The target was acyl carrier protein from Eubacteriales, with the sequence: MFMFDKVKQLLVEELQIDESEITLDAELSRDLGINSIDLADLILRCEEQFNIEIPEDDANEFITVGDVVNYLESL

The starting antibody Fv, numbered sequentially along each chain, was: VH: QVQLVQSGAEVKKPGASVKVSCKASGYTFAYWIIHWVRQAPGQGLEWMGRINLYDGDAKYAPRLQDRVTMTRDTSTSTVYMELSSLRSEDTAVYYCARELGLSLDYWGQGTTVTVSS VL: DVVMTQSPLSLPVTLGQPASISCKSSQSLVDSYGPTVLNWFQQRPGQSPRRLIYWVSKRDSGVPDRFSGSGSGTDFTLKISRVEAEDVGVYYCMQSRELPLTFGQGTRLEIK

Co-folded model of the target and the binder:
């Protein structure tokens, strides 16, 4: 499964985001309605699923779905 | 290291087309968004458009949308910008740049296109 | 389109002295969902643009701390605390909140 598909699946399953709204361009807050609590949950799920640690300073750079996907691909 | 390496300089006549390439090196090219920006001699920077490399979706500046086409080839990690019906005012250096965090963090070296009769 | 206006357009500076460049947007860049996406680029003679500052005030990696950005709403400033010879070039602000991306006209910094 490609990284974008894995992140999309997390957004749908954990945060109930409509799959049709999820594109690399989609902004987590403005377009998908993800608040700070939702973002913390997403980060924790990414850490768990990929067996990684995401420092707060790195997570603070995430604006779009593409930012998350590209970060995970860079590891 | 992220790098964007562009194709070489072009000399064209009015009415022709030019296709500039931008080759990315880096582990995660498939999920990049690439913008194209040009700079006429002695002038400022003008945004031309952008392409999503995952699905090929492109958005273009309204002034250029009838003449510009952006495509990608995922197998070669390369983005292309084609500008048709060239005019002398299209003489410029053409840059590709990567978007992350709603910003342009890496730029190619530029490709000079000269349009003269 | 969001119009970005820089001043001054030409900035002669004595080596070692401070420099300040203004950038004004035609509409507020305030975003209730995220950071204000205002960028500064440096273009040295004969080179491609290089990002200096993103999100108003964040320095890109490898950018000396003599460069700083500030501002909010429609008014933004790039400051260089002590100009060095390597700082010669053209500086551009850019908003990346909305398409089309739009740049200021550029400020040419020269050592006098």
């Amino acid at each position: 499964m490609f990284m974008f598909d894995k992140v999309k699946q997390l957004l749908v399953e954990e945060l109930q985001i409509d799959e049709s709204e999820i594109t690399l361009d989609a902004e987590l807050s403005r377009d998908l309605g993800i608040n700070s609590i939702d973002l913390a949950d997403l980060i924790l799920r990414c850490e768990e699923q990929f067996n990684i640690e995401i420092p707060e300073d790195d997570a603070n750079e995430f604006i779009t779905v593409g930012d998350v996907v590209n970060y995970l691909e860079s590891l | 290291q992220v790098q964007l390496v562009q194709s070489g300089a072009e000399v064209k006549k009015p009415g022709a087309s030019v296709k500039v390439s931008c080759k990315a090196s880096g582990y995660t090219f498939a999920y990049w968004i690439i913008h194209w920006v040009r700079q006429a001699p002695g002038q400022g920077l003008e945004w031309m458009g952008r392409i999503n490399l995952y699905d090929g979706d492109a958005k273009y500046a309204p002034r250029l949308q009838d003449r510009v086409t952006m495509t990608r080839d995922t197998s070669t990690s390369t983005v292309y910008m084609e500008l048709s019906s060239l005019r002398s005012e299209d003489t410029a250096v053409y840059y590709c740049a990567r978007e992350l965090g709603l910003s342009l963090d890496y730029w190619g070296q530029g490709t000079t296109v000269t349009v003269s009769s | 389109d969001v119009v970005m206006t820089q001043s001054p357009l030409s900035l002669p500076v004595t080596l070692g002295q401070p420099a300040s460049i203004s950038c004004k947007s035609s509409q507020s860049l305030v975003d209730s969902y995220g950071p204000t996406v205002l960028n500064w680029f440096q273009q040295r003679p004969g080179q491609s643009p290089r990002r200096l500052i993103y999100w108003v005030s964040k320095r890109d990696s490898g950018v000396p701390d003599r460069f700083s950005g500030s501002g909010s709403g429609t008014d933004f400033t790039l400051k260089i605390s002590r100009v060095e010879a390597e700082d010669v070039g053209v500086y551009y602000c850019m908003q990346s909140r909305e398409l089309p991306l739009t740049f200021g006209q550029g400020t040419r910094l020269e050592i006098k």

All structures and binding effects described here, however plausible, were computed rather than measured.

The first round made the replacements VH Thr28His + VH Tyr31Thr in CDR-H1. The threonine had rested on target Glu73. The tyrosine had packed against target Met3, Phe4, Leu24, Val69 and Glu73 and hydrogen-bonded to the Met3 backbone, while its own backbone bonded to Asn70. Our model estimated that the pair greatly diminished binding. No reliable complex emerged, perhaps because threonine cannot cover the surface that an aromatic ring does. The starting design remained the template, the best design so far.

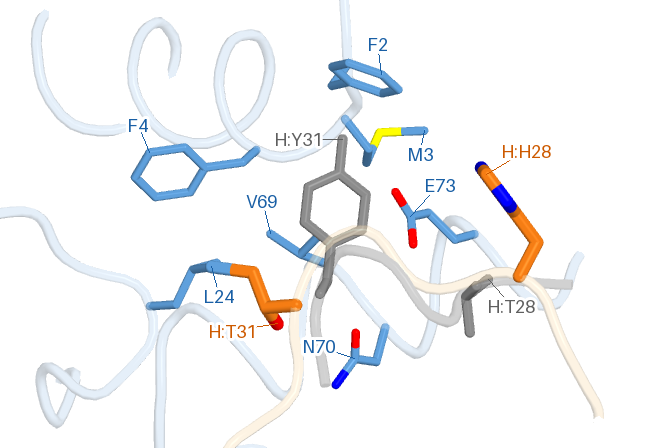
VH Tyr31Thr + VH Thr28His are shown near target Met3, Phe4 and Glu73, with old side chains gray, new ones orange and target residues blue. Only one of the repeated predictions is pictured each time, with dashes for its possible hydrogen bonds; some don't hold up in repeat predictions, and the text doesn't count them.

Round two combined VH Tyr31Trp + VH Leu102Asn + VL Arg97Thr. Besides the same tyrosine, this removed a leucine that touched target Ile63 and an arginine salt-bridged to target Glu27. As for predicted binding, the variant ended up far worse and could not be placed with confidence. Tryptophan may have been too bulky, or asparagine too polar for Ile63.

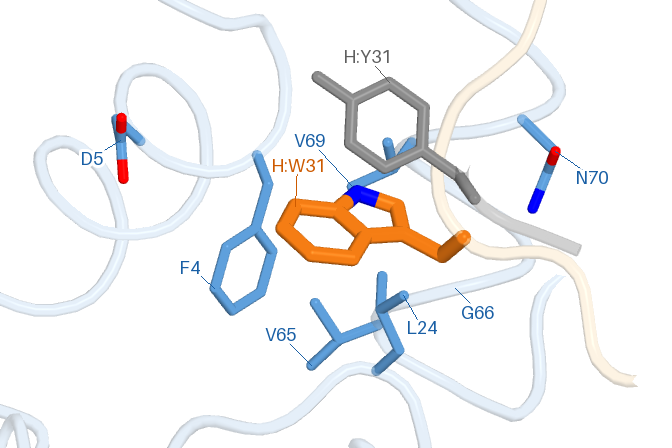
VH Tyr31Trp is laid onto the template's pose beside target Phe4, Leu24 and Val69.

Round three tried VH Leu100Ile + VL Tyr33Trp + VL Arg97Glu. The leucine had lain against target Asp67 and Asn70, the tyrosine against Ser29 and Arg30, and the arginine beside Glu27. By the model's reckoning, this was a much weaker binder than the template. Its position was uncertain, but a glutamate facing target Glu27 could have turned attraction into repulsion.

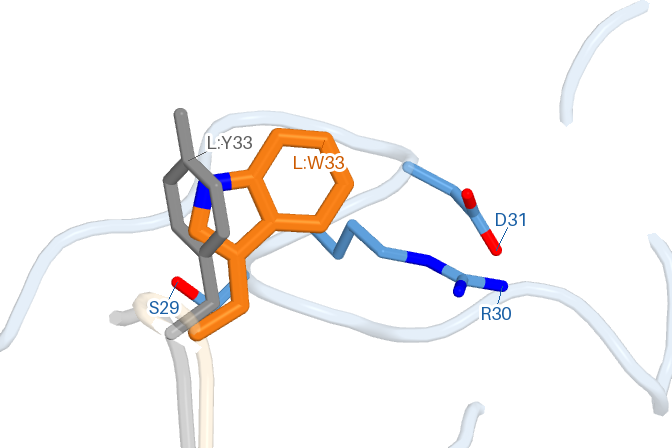
VL Tyr33Trp is overlaid on the template's pose near target Ser29, Arg30 and Asp31.

In round four, VH Thr28Tyr + VH Tyr31Arg + VL Arg97Tyr changed the partners of target Glu73, the Phe4 patch and Glu27. Set against the template, the variant was computed to be far worse, with no dependable pose. Plausibly it suffered from placing a charge on a largely nonpolar patch while removing one from a salt bridge.

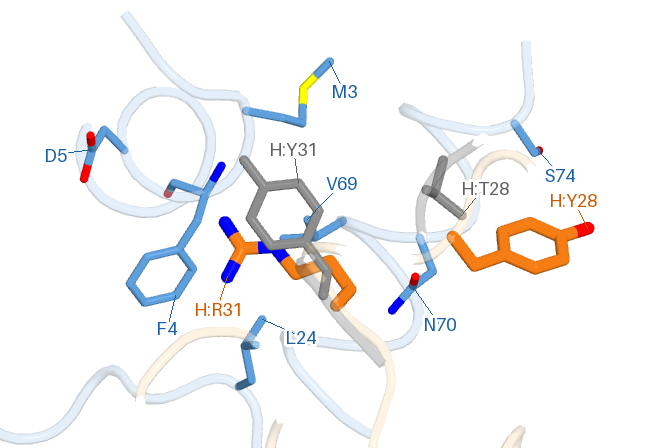
VH Tyr31Arg + VH Thr28Tyr are laid onto the template's pose near target Phe4, Val69 and Ser74.

Round five paired VH Tyr31His + VL Tyr54Arg. The first tyrosine had covered the target's Phe4 patch, and the second, a framework residue, had touched and hydrogen-bonded to target Glu61. The model indicated a severely weakened interface and left the geometry unresolved. Arginine might seem a natural partner for glutamate, but any such benefit apparently did not offset the loss of both tyrosines.

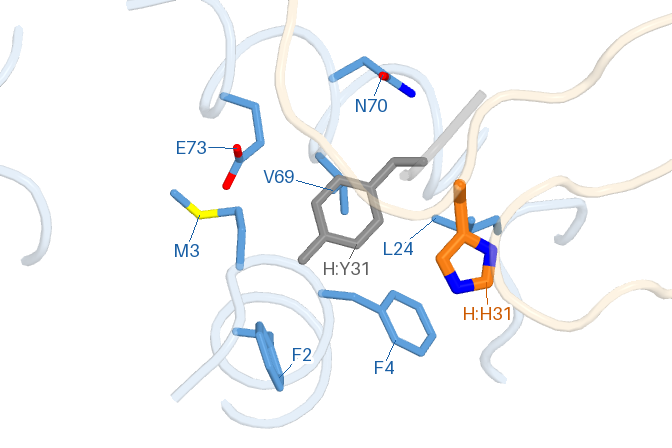
VH Tyr31His is superimposed on the template's pose beside target Met3, Phe4 and Val69.

Round six made VH Leu102Ile + VL Tyr54Phe + VL Arg97Lys, at positions facing target Ile63, Glu61 and Glu27, respectively. Introducing these into the binder sharply lowered its predicted affinity, and no trustworthy pose was found. Conservative replacements still alter chemistry: phenylalanine lacks the hydrogen-bonding hydroxyl, isoleucine branches earlier, and lysine has a shorter reach. Any of these could have mattered.

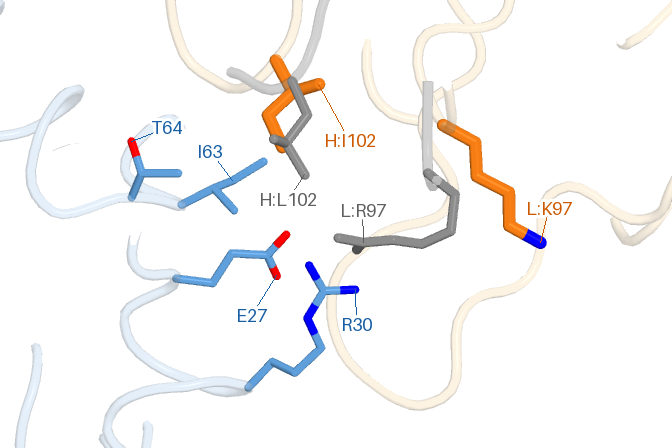
VH Leu102Ile + VL Arg97Lys appear with target Glu27, Arg30, Ile63 and Thr64.

Round seven introduced VH Ala30Ile + VH Gly101Ser + VL Gly34Arg. Of the old residues, only VH Gly101 had made a steady contact, a backbone hydrogen bond to target Asp67. Our model estimated that the combination boosted binding, and it became the template. The serine kept that bond and added one to the backbone of target Glu61. The arginine formed a salt bridge with target Glu27, despite the like charge of Arg30 nearby, while the isoleucine found no steady partner. Elsewhere, VH Asn52 gained a hydrogen bond to target Asp25, and VL Lys58 lost its salt bridge to target Glu61. The added polar contacts probably helped, though none was tested alone.

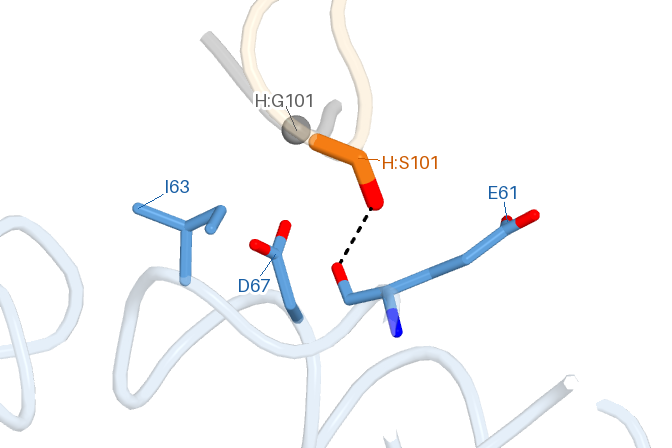
VH Gly101Ser is shown with target Glu61, Ile63 and Asp67.

Round eight made VH Tyr54Trp + VL Arg34Asp, replacing a ring that lay on target Phe4 and Leu24 and the arginine newly paired with Glu27. As for this pair, the binder was predicted to end up binding far worse, without a well-defined pose. Repulsion between the aspartate and target Glu27 was a likely cause, although the larger ring may also have fitted poorly.

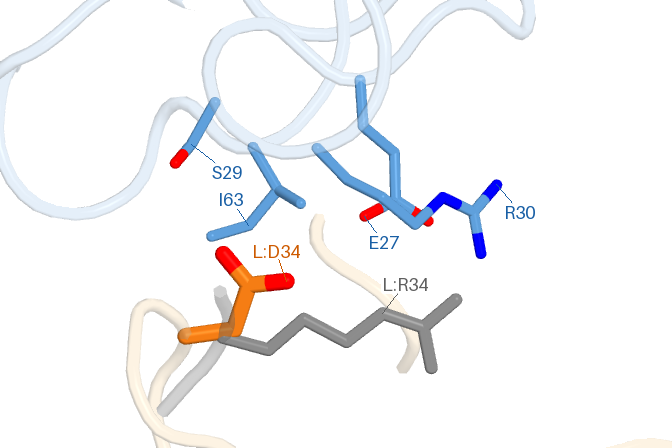
VL Arg34Asp is laid onto the template's pose near target Glu27 and Arg30.

Round nine combined VH Tyr31Asp + VL Tyr33Asn + VL Thr36Tyr. The tyrosines had covered the target's Phe4 patch and its Ser29 and Arg30, while the threonine had no lasting contact. By the model's reckoning, the variant bound much more weakly than the template. It adopted a different pose, in which VL Tyr36 met target Ile37, Ala40, Asp41 and Leu44 and hydrogen-bonded to Asp41. The other new residues held nothing steadily, and this alternative site seemed a poor substitute.

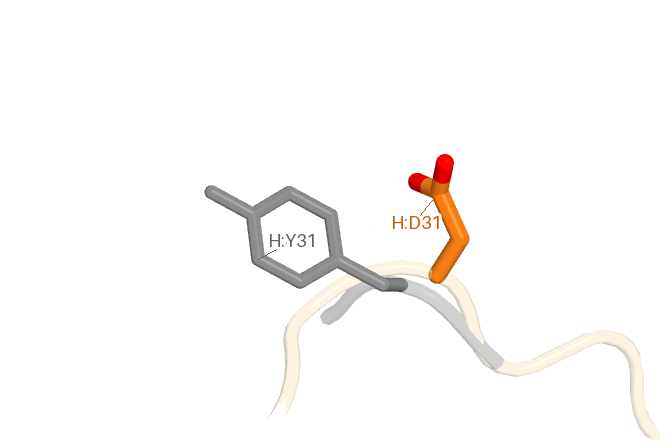
VH Tyr31Asp is shown with the old binder laid onto the new pose and no target residue close enough to draw.

Round ten tried VH Asn52Tyr + VL Tyr33His + VL Trp55Arg. The asparagine had bonded to target Asp25, the tyrosine had touched Ser29 and Arg30, and the tryptophan had spanned Asn60, Glu61 and Ile63. Relative to the template, the computed result was worse. VH Tyr52 leaned on target Leu24 and Asp25 without the hydrogen bond, and VH Arg50 lost its salt bridge to Asp25. The histidine kept its predecessor's partners, but VL Arg55 traded broad packing for a bond to the target's Asn60 backbone. The losses around target Asp25 and Ile63 probably outweighed the gains.

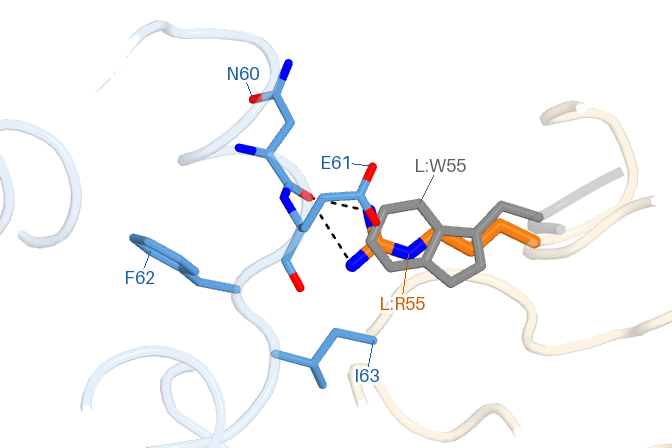
VL Trp55Arg appears beside target Asn60, Glu61, Phe62 and Ile63.

In round eleven, VH Tyr27Ser + VH Arg50Lys replaced a ring lying on target Asn70, Glu73 and Ser74 and the arginine paired with Asp25. The model indicated an interface about as strong as before, and the template was kept. Both new residues only grazed the target. The old contacts may have been dispensable, or offset as VH Ile33 settled on target Asp25 and VL Lys58 regained target Glu61.

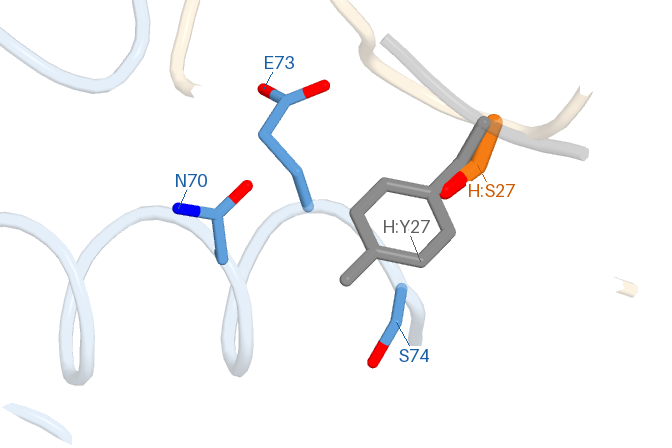
VH Tyr27Ser is shown with target Asn70, Glu73 and Ser74.

Round twelve made VH Ile30Ala + VH Ser101Gly + VL Val37Ser. Only the serine had engaged the target steadily, at Glu61 and Asp67. Introducing these replacements greatly lowered the expected affinity. Glycine kept the backbone bond to target Asp67 but lost the bond to Glu61, and VL Trp55 slipped off target Asn60. This suggested a role for the VH Ser101 hydroxyl, although the loss of nonpolar bulk at the other two positions could also have counted.

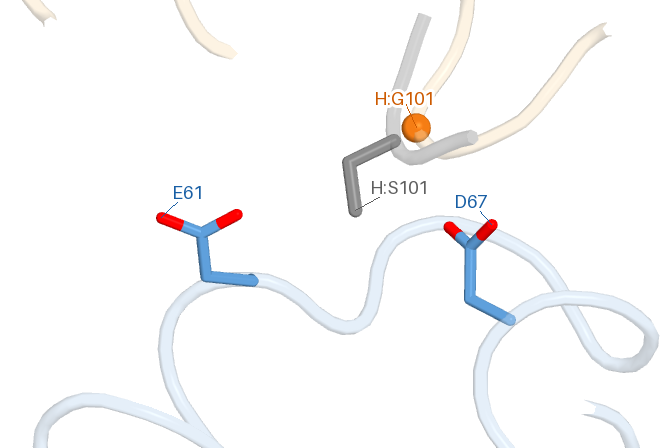
VH Ser101Gly appears with target Glu61 and Asp67.

Round thirteen combined VH Leu102Pro + VL Tyr33Gly + VL Pro35Ser. The original leucine and proline had both pressed on target Ile63, and the tyrosine on Ser29 and Arg30. Our model estimated that binding was greatly diminished, and it offered no reliable arrangement. Lost nonpolar cover was a plausible reason, as were loop shapes altered by changes involving proline and glycine.

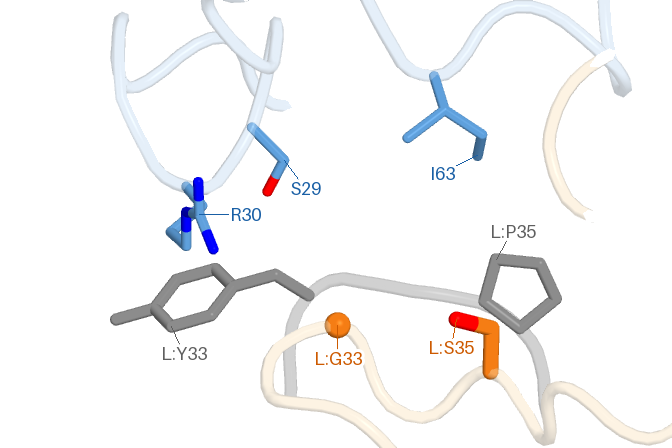
VL Pro35Ser + VL Tyr33Gly are overlaid on the template's pose near target Ser29, Arg30 and Ile63.

Round fourteen tried VH Leu100Lys + VL Val37Phe + VL Asp60Ala. The leucine had touched target Asn70, while the other two had no steady partner. As for modelled binding, the variant ended up better and became the template. The phenylalanine reached target Ile63, the lysine only brushed Asp67, and the alanine stayed clear. VH Trp32 and VH Ile33 also gained packing against target Asn70 and Asp25, respectively. Fuller cover of Ile63 may have helped, as may a more positive net charge facing an acidic protein.

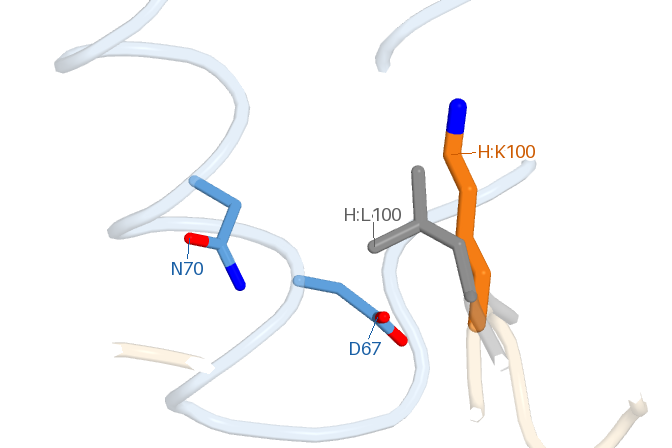
VH Leu100Lys is shown near target Asp67 and Asn70.

Round fifteen paired VH Ile34Met + VH Asp57Thr, at positions without steady target contact. By the model's reckoning, the variant was a stronger binder than the template, and it was carried forward. Neither new residue engaged the target, so direct contacts did not explain the gain. VH Asn52 recovered its bond to target Asp25, while hydrogen bonds to target Asn70 were lost. Removing a negative charge that had lain near Asp25 in the starting design may have eased repulsion.

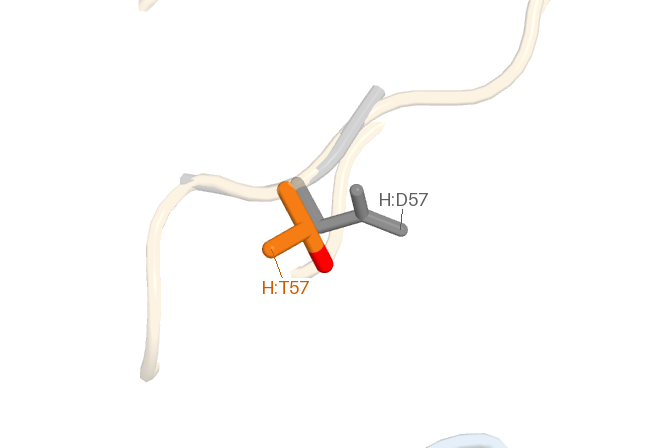
VH Asp57Thr is shown with no target residue near enough to draw.

Round sixteen made VH Ile30Tyr + VH Tyr31Met + VH Lys100His. By then the isoleucine touched target Phe2, the tyrosine covered Met3, Phe4, Val69, Asn70 and Glu73, and the lysine skirted Asp67. Compared with the template, the variant was computed to be far worse. VH Tyr30 still met target Phe2, and the histidine made only glancing contacts. The methionine reached target Phe2, Phe4 and Val69 but lacked the bond to the Met3 backbone, suggesting that nonpolar contact alone was insufficient there.

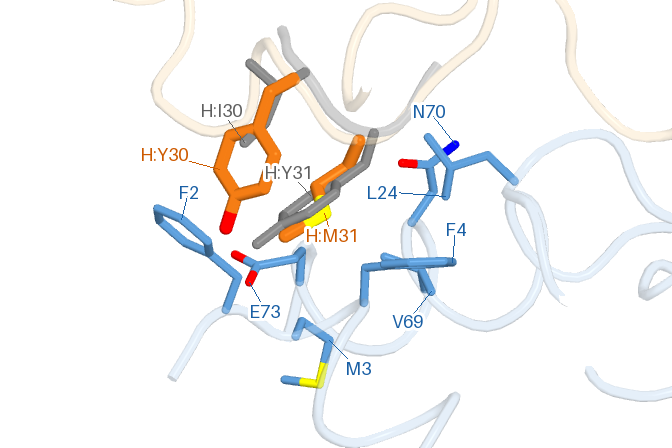
VH Tyr31Met + VH Ile30Tyr appear with target Phe2, Met3, Phe4 and Val69.

Round seventeen combined VH Ile30Leu + VH Ser101Asp + VL Pro35Tyr. The isoleucine had touched target Phe2, the serine had bonded to Glu61 and Asp67, and the proline had rested on Ile63. Introducing these into the binder steeply lowered its predicted affinity and left its placement uncertain. An aspartate between two target acids was probably repelled, and the tyrosine may have crowded Ile63.

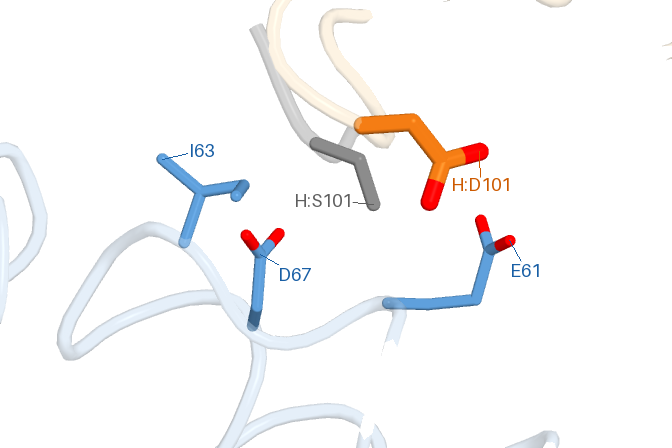
VH Ser101Asp is laid onto the template's pose beside target Glu61, Ile63 and Asp67.

The best design overall came from round fifteen. It carried VH Ala30Ile + Ile34Met + Asp57Thr + Leu100Lys + Gly101Ser and VL Gly34Arg + Val37Phe + Asp60Ala. It was predicted to bind far better than the starting design, through a confidently modelled interface.

Its sequence was: VH: QVQLVQSGAEVKKPGASVKVSCKASGYTFIYWIMHWVRQAPGQGLEWMGRINLYDGTAKYAPRLQDRVTMTRDTSTSTVYMELSSLRSEDTAVYYCAREKSLSLDYWGQGTTVTVSS VL: DVVMTQSPLSLPVTLGQPASISCKSSQSLVDSYRPTFLNWFQQRPGQSPRRLIYWVSKRASGVPDRFSGSGSGTDFTLKISRVEAEDVGVYYCMQSRELPLTFGQGTRLEIK

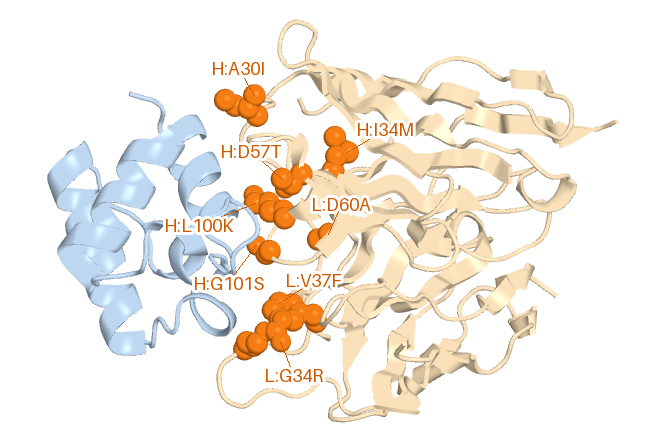
The whole final complex is shown with the target pale blue, the binder pale orange and side chains that differ from the start as orange spheres.

Taken together, the predictions favored a binder that covered two nonpolar patches on the target. At the patch around Phe4, they favored VH Tyr31, offering both a ring and a hydrogen bond to the target backbone, flanked by VH Ile30 and VH Tyr54. At target Ile63, they favored a nonpolar cluster of VH Leu102, VL Pro35, VL Phe37 and VL Trp55. The surrounding acids were best met by hydrogen-bond donors and positive charges: VL Arg34 for target Glu27, VL Tyr54 and VL Lys58 for Glu61, and the small VH Ser101 between the Glu61 backbone and Asp67. VH Arg50 and VH Asn52 served target Asp25, although that salt bridge appeared less essential.

The predictions disfavored acidic side chains facing those acids, as at VH 101, VL 34 and VL 97. They also disfavored every variant that replaced VH Tyr31, VH Leu102, VL Tyr33, VL Pro35, VL Tyr54 or VL Arg97, even with a close relative, although VL Tyr33 and VL Arg97 were not among the final design's steady contacts. Because replacements always came in groups, these preferences were firmer for the combinations than for any single residue.